The target is an ABM domain-containing protein from Leptospira.

Target sequence: MISATFLFKQFASDPVFESLDQSIENFVTNHPEYLGRDQWSNQEKGILAVVYYFKSEKGLEALKDFSDHKTAKLNHAQWYEGYQVIISQVIKSYGNGKLEHVTNRKL

Starting antibody Fv, numbered sequentially along each chain: VH: EVQLQQSGTVLARPGASVKMSCEASGYTFTDHLIHWLKKRPGQGLEWIGTIAPHNGITSYNQRFKGKAKLTAVTSTSTAYMELSSLTNEDSAVYYCTRDEFDFFWPERLAYWGQGTTLTVSS VL: DIQMTQTTSSLSASLGDRVTISCRASQDINYQLTWYQQKPDGTVKLLIYYTDELESGVPSRFSGSGSGTDYSLTISNLEQEDVANYFCQQNSKYPWTFGGGTKLEIK

Predicted starting complex, target first:
Amino acid sequence: MISATFLFKQFASDPVFESLDQSIENFVTNHPEYLGRDQWSNQEKGILAVVYYFKSEKGLEALKDFSDHKTAKLNHAQWYEGYQVIISQVIKSYGNGKLEHVTNRKL
Amino acid sequence: EVQLQQSGTVLARPGASVKMSCEASGYTFTDHLIHWLKKRPGQGLEWIGTIAPHNGITSYNQRFKGKAKLTAVTSTSTAYMELSSLTNEDSAVYYCTRDEFDFFWPERLAYWGQGTTLTVSS
Amino acid sequence: DIQMTQTTSSLSASLGDRVTISCRASQDINYQLTWYQQKPDGTVKLLIYYTDELESGVPSRFSGSGSGTDYSLTISNLEQEDVANYFCQQNSKYPWTFGGGTKLEIK
Repeated sequence: MISATFLFKQFASDPVFESLDQSIENFVTNHPEYLGRDQWSNQEKGILAVVYYFKSEKGLEALKDFSDHKTAKLNHAQWYEGYQVIISQVIKSYGNGKLEHVTNRKL
Repeated sequence: EVQLQQSGTVLARPGASVKMSCEASGYTFTDHLIHWLKKRPGQGLEWIGTIAPHNGITSYNQRFKGKAKLTAVTSTSTAYMELSSLTNEDSAVYYCTRDEFDFFWPERLAYWGQGTTLTVSS
Repeated sequence: DIQMTQTTSSLSASLGDRVTISCRASQDINYQLTWYQQKPDGTVKLLIYYTDELESGVPSRFSGSGSGTDYSLTISNLEQEDVANYFCQQNSKYPWTFGGGTKLEIK
């Protein structure tokens, strides 16, 4: 299981960013490698995190080929004060059963 | 067949303004950022700024705020840079470049125009 | 601003040689270093990005390495077409900054 994490420090609220995020989600939900996503925010710091989970690195290729990520290129310089991309392998996932999560699967 | 065709050599006097062009072809103009760079002899390149052609939003190096103005005309797939209040320090070769970015790798400048030479002399 | 320094401004070598061009950043740039080639006709090509990733169509005799503040471009089995100016760029922090270049000539 692979995770791709996108962190954004927003300069200002931007409807184009929300439209882009929704377009990426709509694309990846139909892909056989896609397992799910998380979205987290730190409102005090103005940071948005979006995490995509895939069965394997092949899922990253599909996301990379996604045509609407070009819109993210067009906007990152003006609508992001900062960004970070993190690609990780999920080694372990566990909890107490009181929080459902996409990683509650055999890895 | 991505091409960025820049306008020709410009001769200008101090205090004037000039506008140079960067015509894009071989791709959808609104899909990529355009960056502008300055090259003086014996110096490294300087990043001037960036324009998003689809909405005209710009970002500038602080050193070029008030000196450079970036615009784009989507109907002609052309980016423009206007330099104002010219001095001898503005004599340089200016490049336009197309941004490459994906969710996997950071920004990089894969496609460059041939450059526009500006000479400012009295 | 992050200063990028290429201490060697010109380099002469023979066909078939292996040459190394250095680039130093004034602070850690976290592998976000790019190498470009400008040929005598003025044409600029992207060679390597993210320290060691070859751009599509670039011969494997080009390689990159480094970390932190110190980075290198290596050209193995030097060919006549490699006569060019080679310069580095950081994109870890705005404003983007460039090295002064290293001109490679063949004896």

All structures and binding effects described here are computed predictions, and none is an experimental finding.

Heavy-chain variant D31N/F101Y/F103E, assessed against the target, shows a predicted loss in affinity relative to the starting design, which remains the template. Before the edits, heavy-chain Asp31 rests against target Lys70, while in CDR-H3, Phe101 meets target Tyr83 and Phe103 meets target Phe6, Ile24 and Ala72. The variant cannot be placed reliably on the target. A carboxylate among the nonpolar neighbours of position 103 is a likely cause, although the three edits cannot be separated.

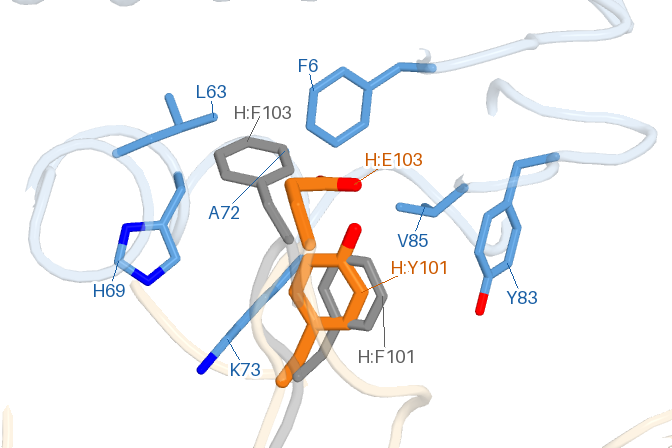
Heavy-chain F103E and F101Y laid onto the template's pose near target Phe6, Ala72 and Tyr83, with old side chains gray, new ones orange and target residues blue. These views use one predicted model apiece and draw its polar contacts as dashes; the text follows the consensus of the predictions, so the two can differ.

The heavy-chain E107V substitution reduces predicted affinity for the target and is dropped. Glu107 in CDR-H3 lies against target His76 and Tyr83 and hydrogen-bonds to both. Valine is shorter and its side chain cannot form such bonds, which may explain why no dependable binding mode emerges.

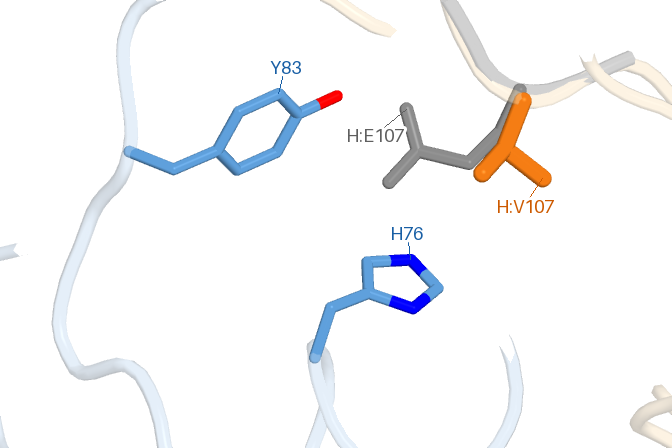
Heavy-chain E107V laid onto the template's pose beside target His76 and Tyr83.

For heavy-chain S59G/F104V, the predicted call is better. In CDR-H3, Phe104 contacts target Leu60 and Ile87, whereas the smaller Val104 settles against the target helix at Leu63 and Lys64. In CDR-H2, Ser59 has no stable partner and Gly59 only grazes target Tyr80. The antibody repositions, bringing heavy-chain Asp31 onto target Lys73 and heavy-chain Leu33 onto target Ala77, while heavy-chain Phe103 leaves target Ile24. A compact nonpolar side chain may fit this helix better, but neither edit is tested alone. Both enter the template.

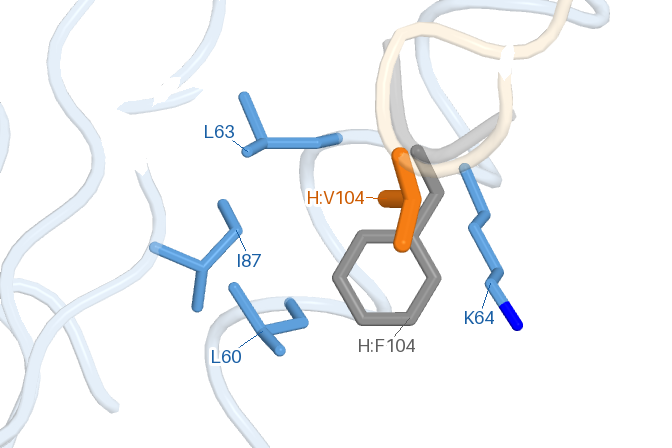
Heavy-chain F104V with target Leu60, Leu63, Lys64 and Ile87.

Predicted affinity for the target after heavy-chain T30R is essentially unchanged. Thr30 in CDR-H1 brushes target Leu74, and the arginine makes similarly faint contact with target Ala72. Elsewhere, heavy-chain Glu107 loses its packing against target His76. Neither side chain at position 30 appears to contribute much, and the template keeps threonine.

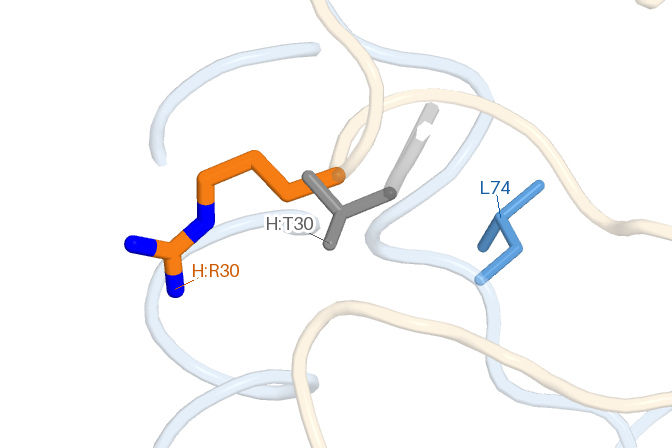
Heavy-chain T30R beside target Leu74.

Heavy-chain variant G59W shows a computed gain in affinity. Where glycine scarcely reaches target Tyr80, tryptophan lies against it, and the broad indole surface plausibly suits this aromatic loop residue. Heavy-chain Phe103 also gains target Leu20 and Ile24, although heavy-chain Leu33 and Phe101 lose target Ala77 and Trp79, respectively. The added nonpolar packing appears to outweigh these losses, and Trp59 is carried forward.

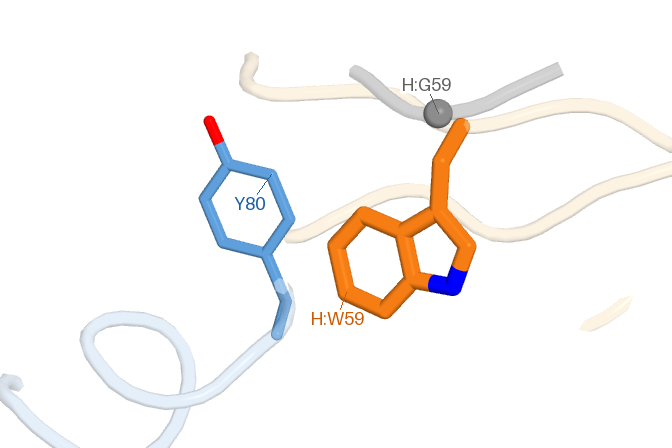
Heavy-chain G59W beside target Tyr80.

The heavy-chain F101R substitution reduces modelled affinity and is not retained. Phe101 sits against target His76 and Tyr83, but the arginine meets target Trp79 in an altered pose. Heavy-chain Asp102 gains a salt bridge to target Lys64, yet heavy-chain Arg108 brings a like charge close to that lysine. Target Leu63 exchanges heavy-chain Val104 for Phe103. Lost aromatic packing and the new repulsion probably cost more than the salt bridge returns.

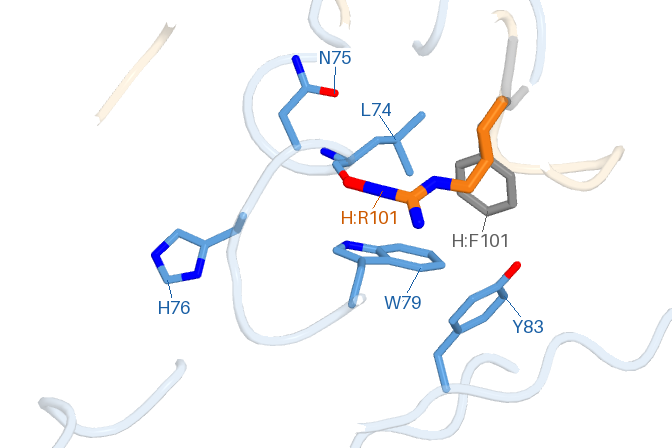
Heavy-chain F101R with target His76, Trp79 and Tyr83.

For heavy-chain F103Y, the predicted call is no appreciable difference. Phe103 occupies a largely nonpolar pocket formed by target Phe6, Leu20, Ile24, Phe66, Ser67, Ala72 and Trp79. Tyrosine preserves these contacts apart from target Leu20 and Ala72, suggesting that the ring does the work and the hydroxyl is tolerated without benefit. The template keeps phenylalanine.

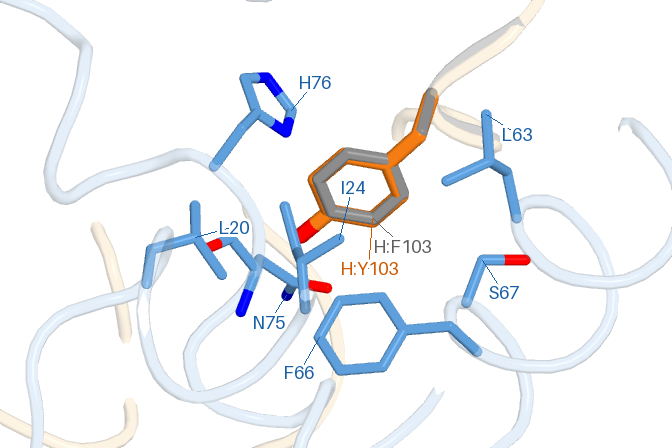
Heavy-chain F103Y among target Leu20, Ile24, Phe66 and Ser67.

Expected affinity after heavy-chain D102Q/V104E is sharply reduced. In the template, Asp102 lies against target Lys64, and Val104 against target Leu60, Leu63 and Lys64. The variant yields no trustworthy complex and is discarded. Glutamate could in principle pair with the lysine, but burying its charge beside the leucines is probably costly. Removing the charge at heavy-chain position 102 may also contribute.

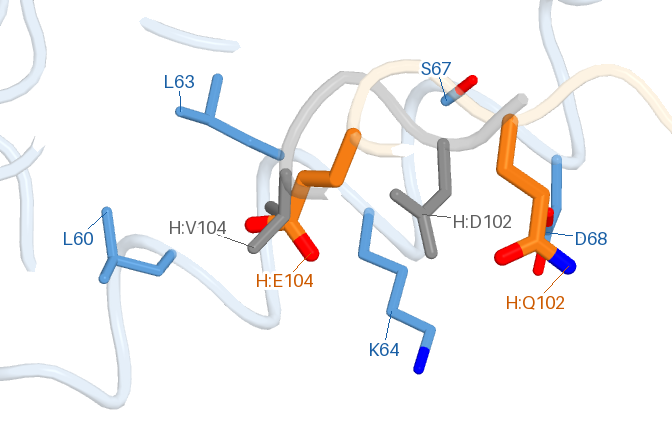
Heavy-chain V104E and D102Q near target Leu60, Leu63 and Lys64.

Heavy-chain variant D31Y/I57F/F101D shows a large predicted loss in affinity, and the template stands. Position 31 gives up its packing on target Lys73 for glancing contacts, and position 57 moves from target Tyr80 to Ala77 and Gln78. At position 101, aspartate abandons target His76 and Tyr83 and only skims Ser67. As the antibody shifts, heavy-chain Trp59 loses target Tyr80, and heavy-chain Phe103 loses target Leu20 and Ile24. Removal of the ring at 101 is a plausible contributor, consistent with F101R, though its share is unknown.

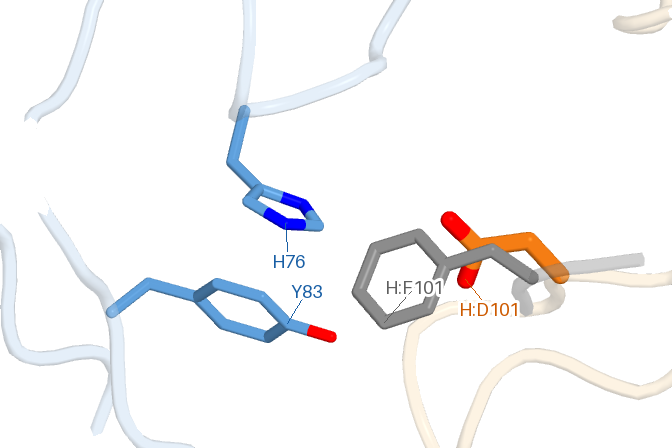
Heavy-chain F101D beside target His76 and Tyr83.

The heavy-chain F101Q substitution greatly reduces computed affinity and is rejected. The ring's packing on target His76 and Tyr83 gives way to marginal contacts with target Ser67, Lys73, Leu74, Asn75 and Tyr83. The pose changes, separating heavy-chain Ile57 and Trp59 from target Tyr80, and heavy-chain Phe103 from target Leu20. Because a neutral replacement also fares poorly, the likely problem is the missing ring, which seems to hold the wider interface in register.

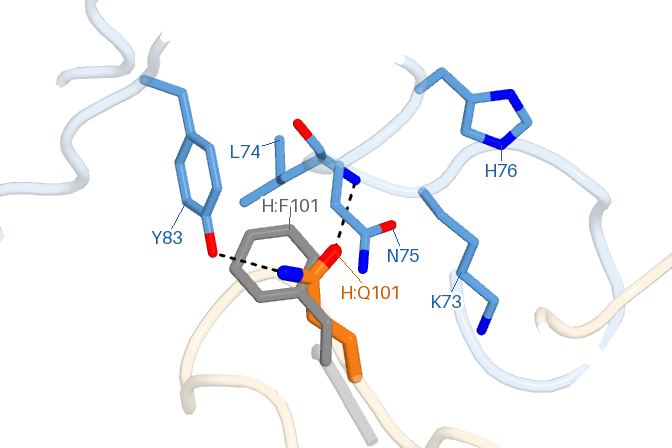
Heavy-chain F101Q with target Lys73, Leu74, Asn75, His76 and Tyr83.

For heavy-chain D31S/L33I/I57V, the predicted call is better. Asp31 leans on target Lys73, whereas Ser31 forms a backbone hydrogen bond to target Lys70 and a backbone-to-backbone bond with target Ala72. Heavy-chain Thr28 also comes to rest on that alanine. The conservative edits keep their partners, target His76 for position 33 and target Tyr80 for position 57. A small serine may let CDR-H1 approach the target loop more closely, but the gain belongs to the set, and all three edits join the template.

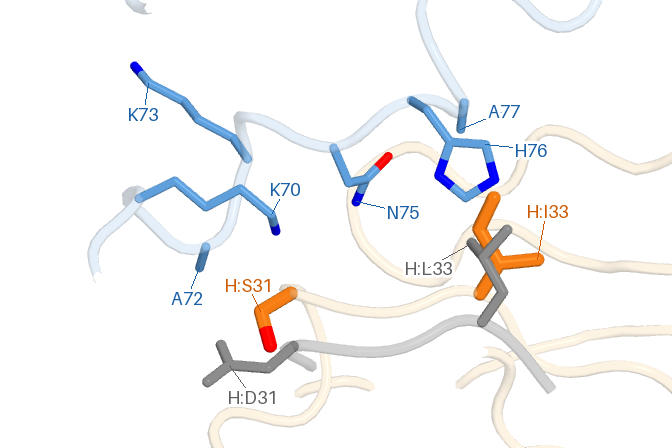
Heavy-chain D31S and L33I with target Lys70, Ala72, Lys73 and His76.

Modelled affinity after heavy-chain D99Q/F101Y/D102T is much reduced. In the template, Asp99 hardly contacts target His76, Phe101 combines packing on target His76 and Tyr83 with a backbone hydrogen bond to target Ser67, and Asp102 meets target Lys64. The variant has no well-defined placement, so contacts cannot show which CDR-H3 edit is responsible. None is kept.

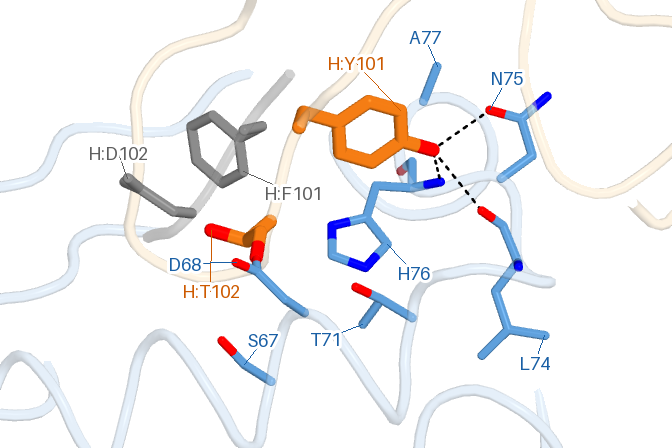
Heavy-chain F101Y and D102T near target Ser67, Asp68 and His76.

Heavy-chain variant S31D/V104F, which restores two starting residues, shows a large computed loss in affinity and is set aside. Aspartate replaces the hydrogen bonds to target Lys70 and Ala72 with loose contacts along that loop. Phenylalanine keeps target Leu60 and Lys64 but trades Leu63 for Ile87. Heavy-chain Thr28, His54 and Val57 lose target Ala72, Lys73 and Tyr80, respectively, while heavy-chain Phe101 gains target Trp79. The result supports serine and valine as a pair without showing which matters more.

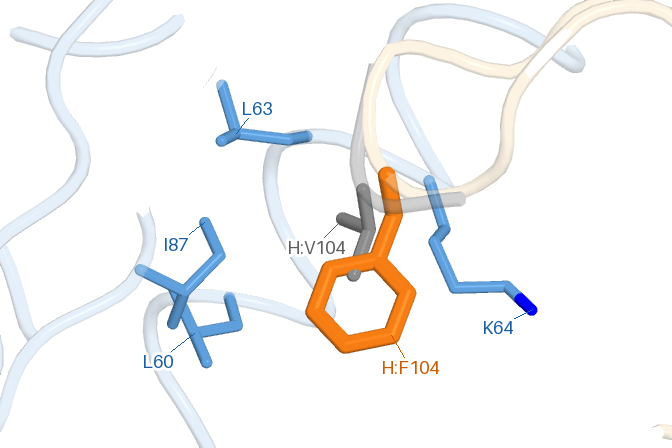
Heavy-chain V104F with target Leu60, Leu63, Lys64 and Ile87.

The heavy-chain T28Q/D99E double substitution strongly reduces predicted affinity and is not adopted. Position 28 switches from target Ala72 to Lys70, while position 99 remains at the fringe of target His76. Heavy-chain His54 loses target Lys73, and heavy-chain Val57 loses target Tyr80. The longer side chains may disturb how the antibody loops sit, but these modest contact changes do not fully explain so large an effect.

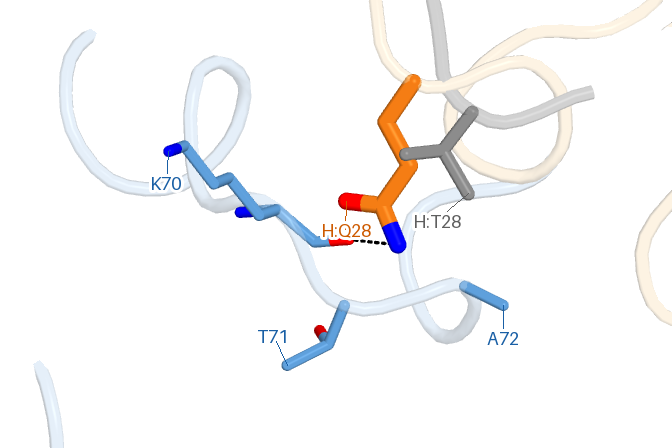
Heavy-chain T28Q beside target Lys70, Thr71 and Ala72.

For heavy-chain D99R/V104L, the predicted call is far worse. Unlike the marginal aspartate, Arg99 hydrogen-bonds to the target backbone at Gln78 and Tyr80. Leu104 keeps target Lys64 but loses target Leu60 and Leu63. In the displaced pose, heavy-chain His32 meets target Gln78 and heavy-chain Ala52 and His54 meet target Phe11, while heavy-chain Thr28, Ile33 and His54 leave target Ala72, His76 and Lys73. The new bonds apparently cannot compensate for the disrupted packing, and the template is unchanged.

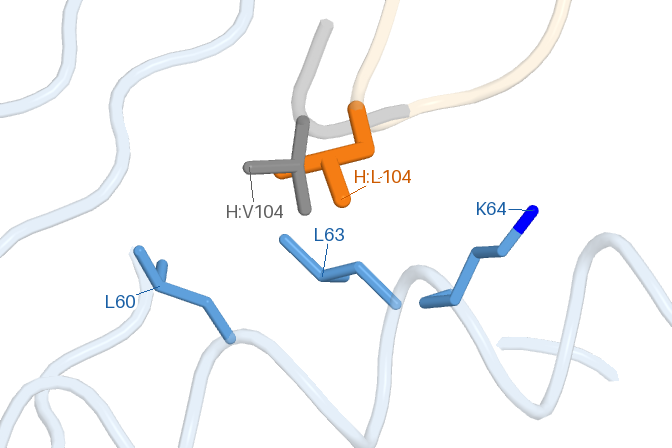
Heavy-chain V104L with target Leu60, Leu63 and Lys64.

Expected affinity after heavy-chain H32Y/W59S is reduced, and neither edit is kept. His32 lightly touches target Asn75, and its replacement finds no consistent partner. Serine at 59 makes only slight contact with target Tyr80, where tryptophan packs. The antibody moves so that light-chain Tyr94 reaches target Tyr80 and heavy-chain Phe101 takes over target Trp79 from Phe103, while heavy-chain Thr28 and Val57 lose their partners. The loss fits the benefit seen with G59W, although H32Y may share responsibility.

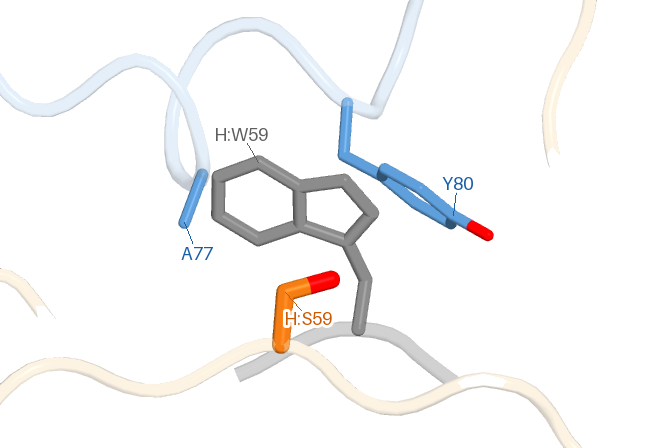
Heavy-chain W59S beside target Ala77 and Tyr80.

Heavy-chain variant S31N/D102A shows a large modelled loss in affinity and is discarded. In the template, Ser31 makes backbone hydrogen bonds with target Lys70 and Ala72, and Asp102 contacts target Lys64. No convincing pose is found after the edits. Asparagine may crowd the target loop, and alanine removes a negative charge beside the lysine, but either explanation is tentative.

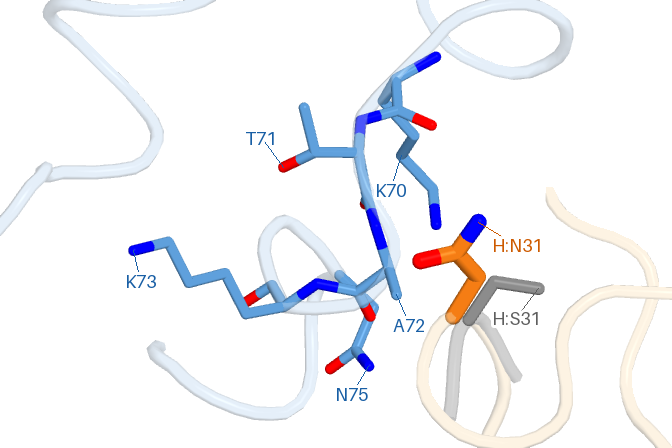
Heavy-chain S31N laid onto the template's pose near target Lys70, Ala72 and Lys73.

The heavy-chain D99Q/W105D double substitution greatly reduces predicted affinity and is not carried forward. Position 99 stays in faint contact with target His76. Trp105 only grazes target Lys64, whereas aspartate forms a salt bridge with it. However, the pose moves, and heavy-chain Thr28, Val57 and Phe103 lose target Ala72, Tyr80 and Leu20, respectively. Heavy-chain Asp99, Trp105 or both may support the shape of CDR-H3 despite having little direct contact with the target.

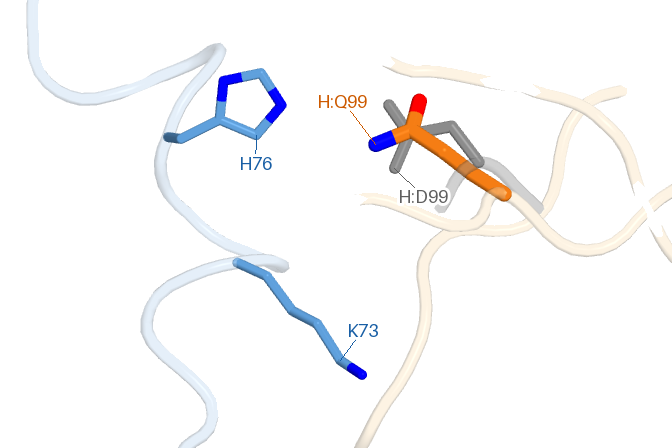
Heavy-chain D99Q near target Lys73 and His76.

The best design overall carries heavy-chain D31S/L33I/I57V/S59W/F104V. It is predicted to bind far better than the starting design, and its interface is modelled with confidence.

Final sequence: VH: EVQLQQSGTVLARPGASVKMSCEASGYTFTSHIIHWLKKRPGQGLEWIGTIAPHNGVTWYNQRFKGKAKLTAVTSTSTAYMELSSLTNEDSAVYYCTRDEFDFVWPERLAYWGQGTTLTVSS VL: DIQMTQTTSSLSASLGDRVTISCRASQDINYQLTWYQQKPDGTVKLLIYYTDELESGVPSRFSGSGSGTDYSLTISNLEQEDVANYFCQQNSKYPWTFGGGTKLEIK

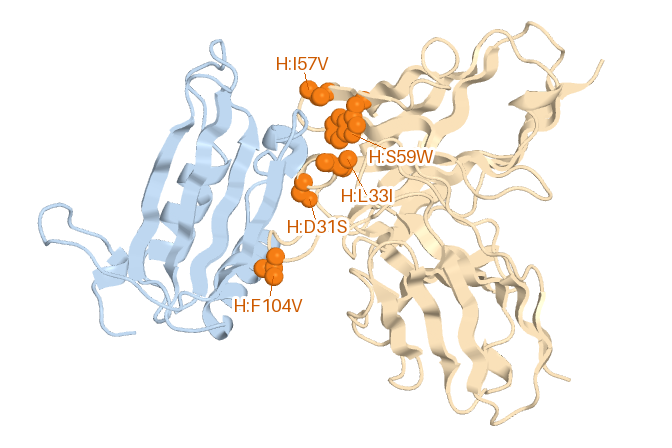
The whole final complex, with the target pale blue, the antibody pale orange and side chains that differ from the start shown as orange spheres.

The predictions favor a heavy-chain interface centred on CDR-H3. Position 103 needs an aromatic ring, phenylalanine or tyrosine, in the pocket around target Phe6, Ile24, Phe66 and Trp79. Target His76 and Tyr83 are best served by heavy-chain Phe101 together with a hydrogen-bonding Glu107. The target helix bearing Leu60, Leu63 and Lys64 appears to prefer a compact valine at heavy-chain position 104, with Asp102 beside the lysine. Around this core, the predictions favor heavy-chain Trp59 against target Tyr80. They also favor, as a group, heavy-chain Ser31 along the target loop at Lys70 and Ala72, Ile33 on target His76 and Val57 on target Tyr80.

The clearest heavy-chain edits to avoid are arginine or glutamine at 101 and valine at 107, each unfavorable alone. Evidence from combined edits also argues against a charge at 103 or 104, a larger side chain at 104 or 31, and replacement of Asp99 or Asp102. New salt bridges and hydrogen bonds bring no predicted benefit in variants that also lose the established aromatic and nonpolar packing.